# Minibinder replacements against 2-(S)-hydroxypropyl-CoM dehydrogenase

The target is 2-(S)-hydroxypropyl-CoM dehydrogenase from Pseudomonadota.

Target sequence: MIAVIKDYNESPAGSLIAGVAKFAPLAEATEALWDQTFSTNVKGAFFQLQALDPLLNPGASIVLNGSINARIGMPASSIYAASKAALISLAKTLSAELLPRGIRVNVISPGPVATPIYDKLGLDAAALEKTAASIRAQVPLGRFGTPQEIASTVLHLASPESAFIVGTEIIADGGMSQL

Starting binder: MSEDRFDVAVWVGEGVDDDGNTISIVVVARMTDDGDVDVTLNPRVTFRVSLAVFREMIANPQLIADALLEAERS

The two are predicted to dock like this:
């Protein structure tokens, strides 16, 4: 079973996991969906970082969970994609403010990642495999990423070995948004 | 550089609560001298895990959300 297409409403590791409640065409999008998405993905990120700010030591590395949806034009994803694009902007401005203290802010933007699937929402396994095959066909590497591949990038961004990487987005998507 | 893989990392993401609502997650991670990781969750629950377990938490952030929700039920 392919976790990327299982009904996660919001998977922090997978930008292409579509919960039906989280995506809507322009004509069907509601203010409630907007407020939910932006309150969690943008407002929550900003004000939790604000609360942490006085507690951070020099050398801290902040990694925001982005999505390649900020870079590609996937129908029905407009609110979610805009919220993830906001994080790319925040990484730049917050890095500029925090860098004098030796604190960096970057974004990891995954493409489709195979994660365990929660079946309590009654999803049809055949429909999930059909969707997974369609997504795999769009990835130039021909496969989903693994959770370990994403985690390795996050750990590298956390490490002093990435000290020259500041205020940017690292896309890890098997070429999906670039090729 | 020492054998430590990182000093302090902050990961910011999202998970899903028991009702299916998206919640914000902030993880503060500090690597110990022994190579373990002290993980502080919002709202500031701290516990120590191996680097291998920490890697799995980042790889599967719903594990972080579940730990946070469990701490809030206590």
């Amino acid at each position: 079973m392919i976790a990327v297409i299982k009904d996660y409403n919001e998977s922090p590791a997978g930008s292409l996991i579509a919960g039906v409640a989280k995506f809507a065409p322009l004509a069907e999008a509601t203010e409630a969906l907007w407020d939910q998405t932006f309150s969690t993905n943008v407002k929550g990120a900003f004000f939790q970082l604000q609360a942490l700010d006085p507690l951070l030591n020099p050398g801290a590395s902040i990694v925001l969970n982005g999505s390649i949806n900020a870079r590609i034009g996937m129908p029905a994803s407009s609110i979610y994609a805009a919220s993830k694009a906001a994080l790319i902007s925040l990484a730049k401005t917050l890095s500029a403010e925090l860098l004098p203290r030796g604190i960096r802010v970057n974004v990891i933007s995954p493409g489709p990642v195979a994660t365990p699937i929660y079946d309590k929402l009654g999803l049809d396994a055949a429909a999930l495999e059909k969707t997974a095959a369609s997504i795999r066909a769009q990835v130039p590497l021909g496969r989903f990423g693994t959770p370990q591949e994403i985690a390795s990038t996050v750990l590298h961004l956390a490490s002093p070995e990435s000290a020259f990487i500041v205020g940017t987005e690292i896309i890890a998507d098997g070429g999906m948004s670039q090729l | 550089m020492s054998e430590d893989r990182f000093d302090v990392a902050v990961w910011v993401g999202e998970g899903v609560d028991d009702d299916g609502n998206t919640i914000s997650i902030v993880v503060v991670a500090r690597m110990t001298d022994d190579g373990d990781v002290d993980v502080t969750l919002n709202p500031r629950v701290t516990f120590r895990v191996s680097l291998a377990v920490f890697r799995e938490m980042i790889a599967n952030p719903q594990l972080i959300a579940d730990a946070l929700l469990e701490a809030e039920r206590s």

All structures are predicted, and each effect comes from comparing modelled interfaces rather than from measurement.

## 1. V28T/N60Y/P61E

This mutant is predicted to weaken binding relative to the reference, the best design so far, here the starting binder. Binder V28 packs on target L52, which the more polar threonine only grazes. Y60 gains packing on target P147 and a hydrogen bond to Q148, while E61 makes little contact. The lost hydrophobic packing may outweigh these gains.

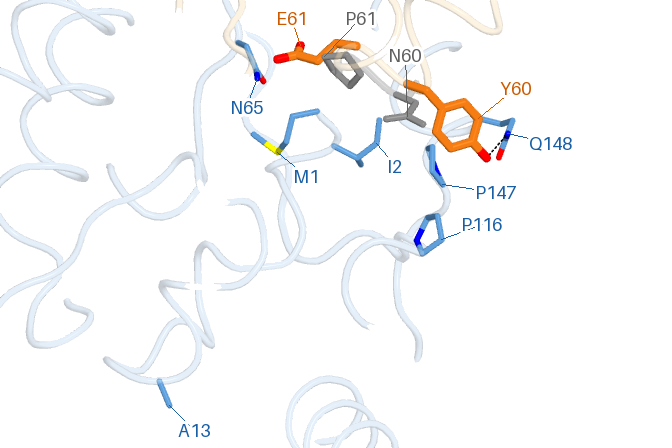
P61E and N60Y near target N65, P116, P147 and Q148, with old side chains gray, new ones orange and target residues blue. Each close-up shows one of several predicted models, with close polar atoms joined by dashes; the text counts only contacts that most of the models share.

## 2. E14D/S24P/A59E

These replacements are predicted to diminish binding. The shorter D14 keeps the salt bridge to target K84 but stops packing on T40 and N41. Proline, lacking serine's hydroxyl, trades a hydrogen bond to the target T40 backbone for packing. Although E59 gains a hydrogen bond to target Q148, the pose shifts and binder R5 loses its bond to target S159.

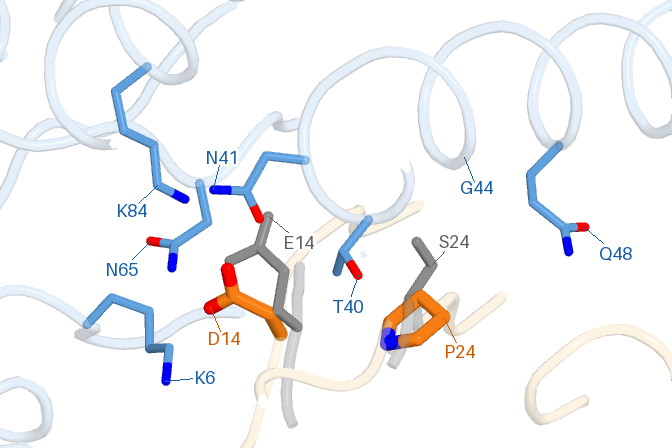
E14D and S24P beside target T40, N41 and K84.

## 3. R5Q/V10P/N42D

The mutant is predicted to weaken binding sharply, and no reliable pose emerges. In the reference, binder R5 and N42 hydrogen-bond to target S159 and Q48, respectively, while V10 pairs backbone to backbone with target S61 and V63. Proline lacks the amide hydrogen such strand pairing needs, making V10P a plausible but unproven cause.

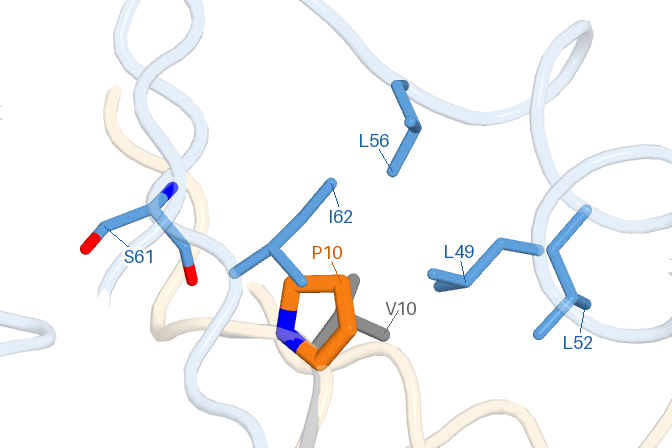
V10P near target L52, S61 and I62.

## 4. A9L/A59D

Together, these replacements are predicted to diminish binding. L9 packs on target V63, V154 and A158, where alanine made little contact. At the end of the binder's first helix, D59 exchanges packing on target P147 for Q148. The pose shifts and binder W11, V12 and I58 each lose packing, which may explain the decline.

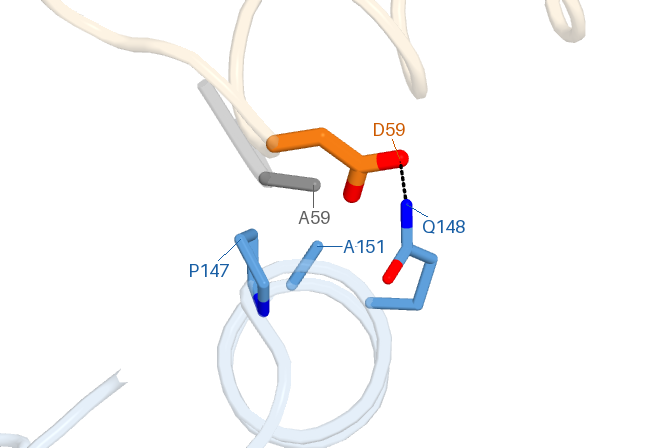
A59D beside target P147, Q148 and A151.

## 5. V8N/R44E

Binding is predicted to weaken with this pair. N8 preserves valine's packing on target A60 and backbone pairing with S61, and the charge reversal at binder loop position 44 removes only a glancing contact with target L55. These contacts do not explain the result.

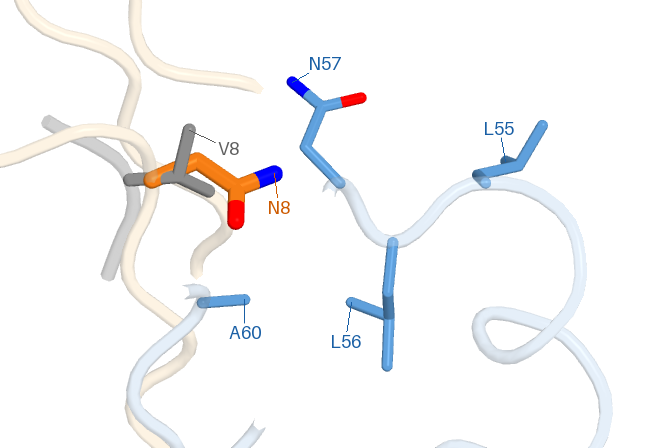
V8N near target L55, L56, N57 and A60.

## 6. V26T/P61F

This mutant is predicted to diminish binding greatly. On the binder's second strand, T26 hydrogen-bonds to target Q48 where valine packed against it, and the pose shifts. Neither proline nor phenylalanine at binder position 61 contacts the target steadily. The cause could be lost nonpolar packing or an altered second helix in the binder.

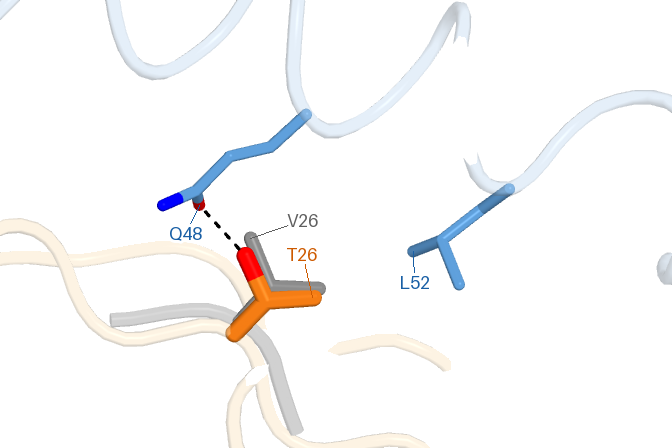
V26T beside target Q48 and L52.

## 7. R5T/E14Y

The two replacements are predicted to weaken binding. T5 loses arginine's backbone hydrogen bond to target S159. Y14 packs on target T40, N41 and N65 and bonds to the N41 backbone, but as a neutral residue it forfeits the K84 salt bridge. The pose shifts, costing binder F6, W11 and V12 some packing, so the ring's contacts appear to be insufficient compensation.

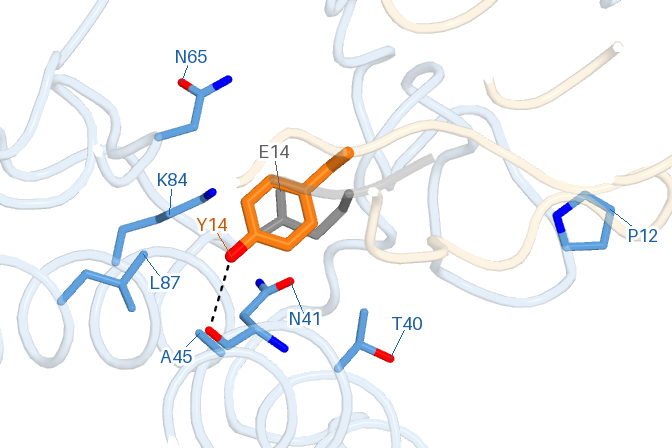
E14Y among target T40, N41, N65 and K84.

## 8. F6L/V8A/S24E

This combination is predicted to diminish binding. Binder F6 rests on target L155 and A158, whereas L6 lies against L55 in a shifted pose, bonding to the L55 and N57 backbones. A8 keeps its strand pairing but no longer packs on target A60. Binder positions 22 and 24 both lose hydrogen bonds to target T40, and binder R5 approaches the like-charged target R101. Any of these may contribute.

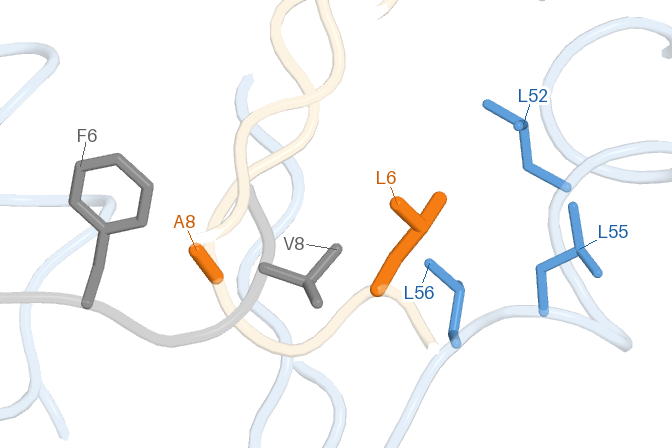
F6L and V8A near target L52, L55 and L56, with the old binder laid onto the new pose.

## 9. N21D/R30L/A59R

Here the replacements are predicted to weaken binding severely, leaving no trustworthy pose. Binder N21 and R30 only brush the target in the reference, whereas A59 packs on target P147. A long, charged arginine may fit poorly there, although its effect is not isolated.

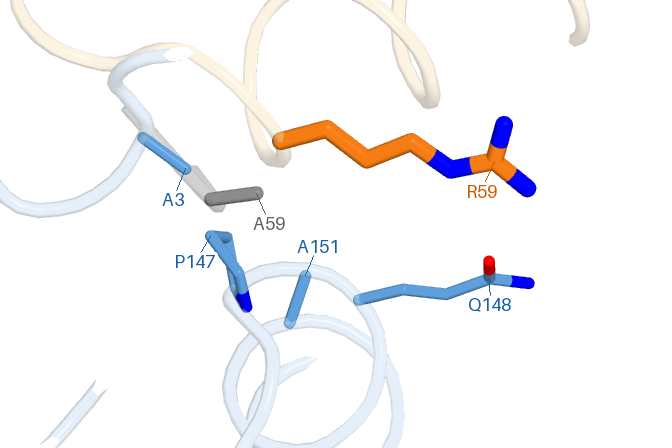
A59R near target P147, Q148 and A151.

## 10. A9L/W11F

This pair is predicted to strengthen binding, and the mutant becomes the reference. On the binder's first strand, L9 reaches the hydrophobic patch of target V63, V154 and A158 that alanine left largely uncovered. F11 retains tryptophan's packing on target V63, N65 and V154 with a smaller ring. Greater nonpolar burial is a likely explanation. A9L also appeared in mutant 4, so its partner replacement evidently matters.

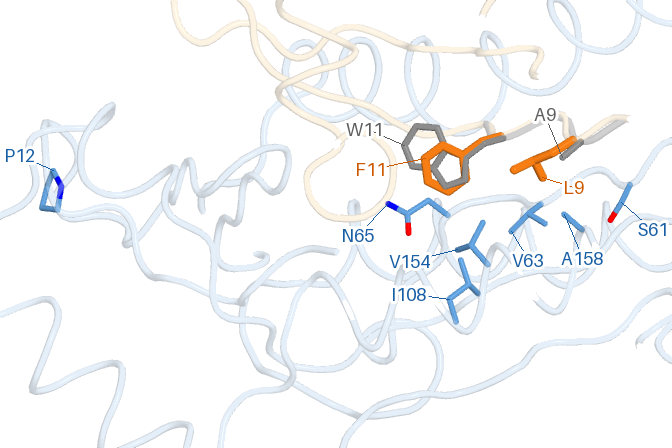
W11F and A9L against target V63, N65, V154 and A158.

## 11. F6L/D7M/A59M

Binding is predicted to diminish markedly in this mutant. L6 has no stable target contact, giving up phenylalanine's packing on target L155 and A158. M7, replacing a nearly uninvolved aspartate, reaches target A158, and M59 extends from P147 to Q148 and A151. These additions apparently cannot offset the missing ring, or the bulk at position 59 is itself unfavorable.

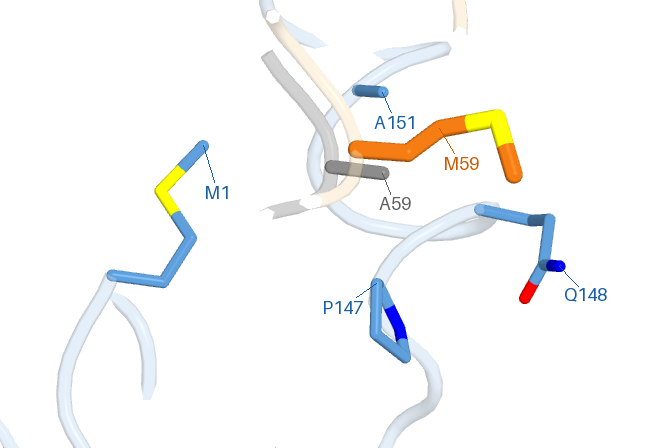
A59M beside target P147, Q148 and A151.

## 12. R55V/A59F

These first-helix replacements are predicted to weaken binding substantially. V55 still packs on target L155 but cannot make arginine's hydrogen bond to S152. F59 adds target A151 to the P147 contact. The lost bond or crowding between the helices could be responsible.

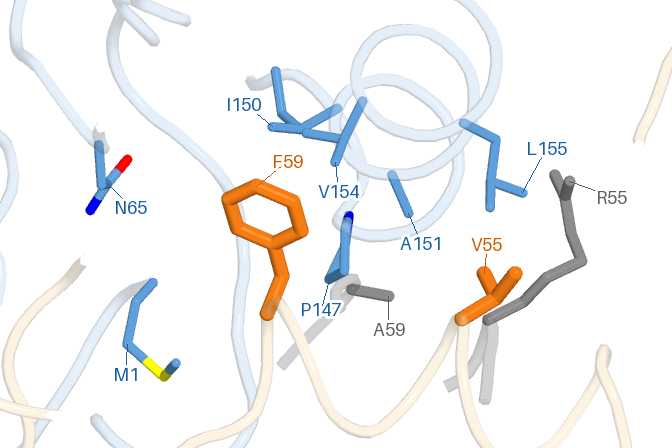
A59F and R55V near target P147, A151 and L155.

## 13. V8Q/G13D/T22E

The mutant is predicted to boost binding and becomes the reference, with L9 and F11 retained. Q8 keeps valine's contacts, and its long amide side chain adds hydrogen bonds to the backbone of target L55 and N57. Where glycine barely met the target, D13 forms a salt bridge with K6 and a hydrogen bond with N65. E22 gains a salt bridge to target K22 and keeps a backbone bond to T40. Binder S24 switches its hydrogen bond from target T40 to Q48. The added polar pairings probably outweigh some lost packing by binder F11 and V12, though no single replacement can be credited.

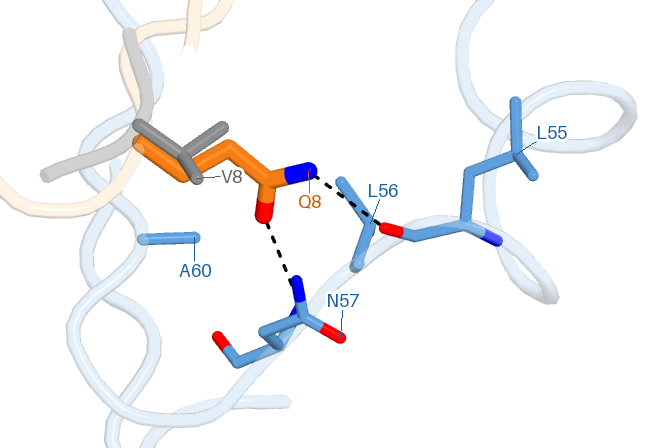
V8Q beside target L55, L56, N57 and A60.

## 14. E14D/E22T

This pair is predicted to diminish binding. D14 forms salt bridges with target K6 and K84 but gives up packing on N41. The restored T22 packs on and bonds to target Q36 and T40, yet cannot form the salt bridge to target K22. The pose shifts and binder S24 loses its bond to target Q48, suggesting that the longer glutamates suit this region better.

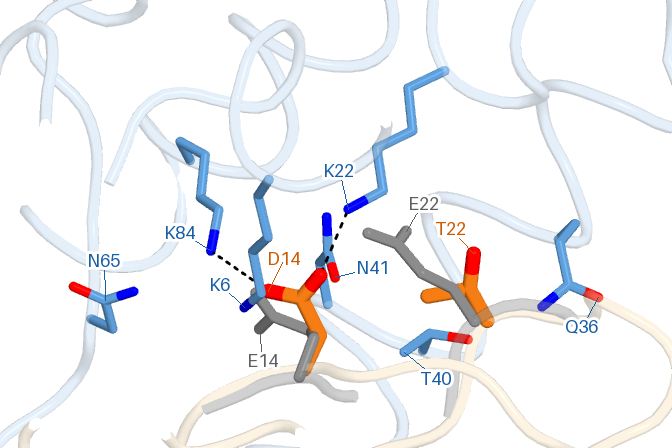
E22T and E14D among target K6, K22, T40, N41 and K84.

## 15. E3D/D13F

The replacements are predicted to weaken binding. D3 still touches target E161 but avoids glutamate's close approach of like charges. F13 packs on target I5 and N65 at the expense of the K6 salt bridge and N65 hydrogen bond. As the pose shifts, binder E22 also parts from target K22. The lost charge pairing plausibly dominates.

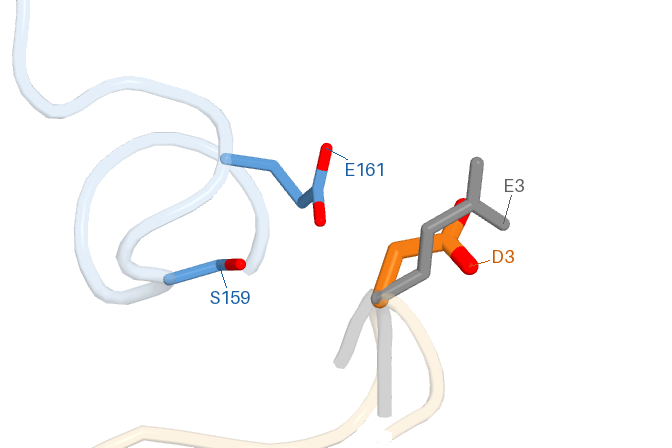
E3D near target S159 and E161.

## Final design and target preferences

Mutant 13 is the best design overall, carrying V8Q/A9L/W11F/G13D/T22E. Its modelled interface is confident, and it is predicted to strengthen binding greatly relative to the starting binder.

Final binder: MSEDRFDQLVFVDEGVDDDGNEISIVVVARMTDDGDVDVTLNPRVTFRVSLAVFREMIANPQLIADALLEAERS

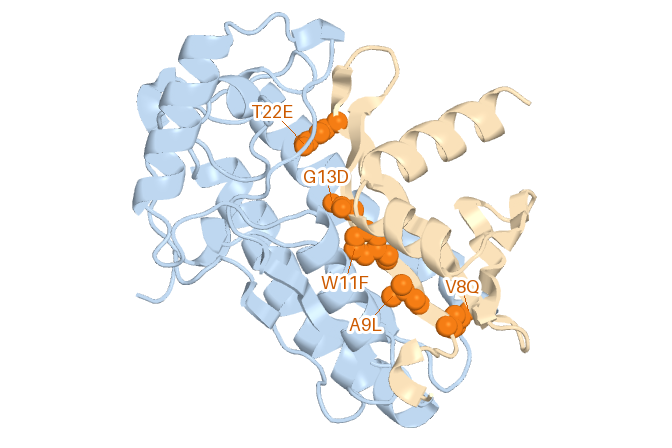
The final complex, with the target pale blue, the binder pale orange and side chains that differ from the start as orange spheres.

The predictions favor a binder strand that pairs with target S61, V63 and N65 through positions 8, 10 and 12. Hydrophobic binder residues F6, L9, F11, F54 and I58 cover the surface around target V63, V154, L155 and A158, while V26 and V28 cover L52. Around this core, the models favor acidic D13, E14 and E22 facing target K6, K84 and K22, respectively, glutamine at position 8 for the target's loop backbone, and arginine at 55 for target S152.

The predictions disfavor proline in the pairing strand, leucine in place of F6, threonine at 26 or 28, loss of the lysine salt bridges, and anything larger than alanine at 59. Because every mutant combines replacements, each of these preferences remains an inference.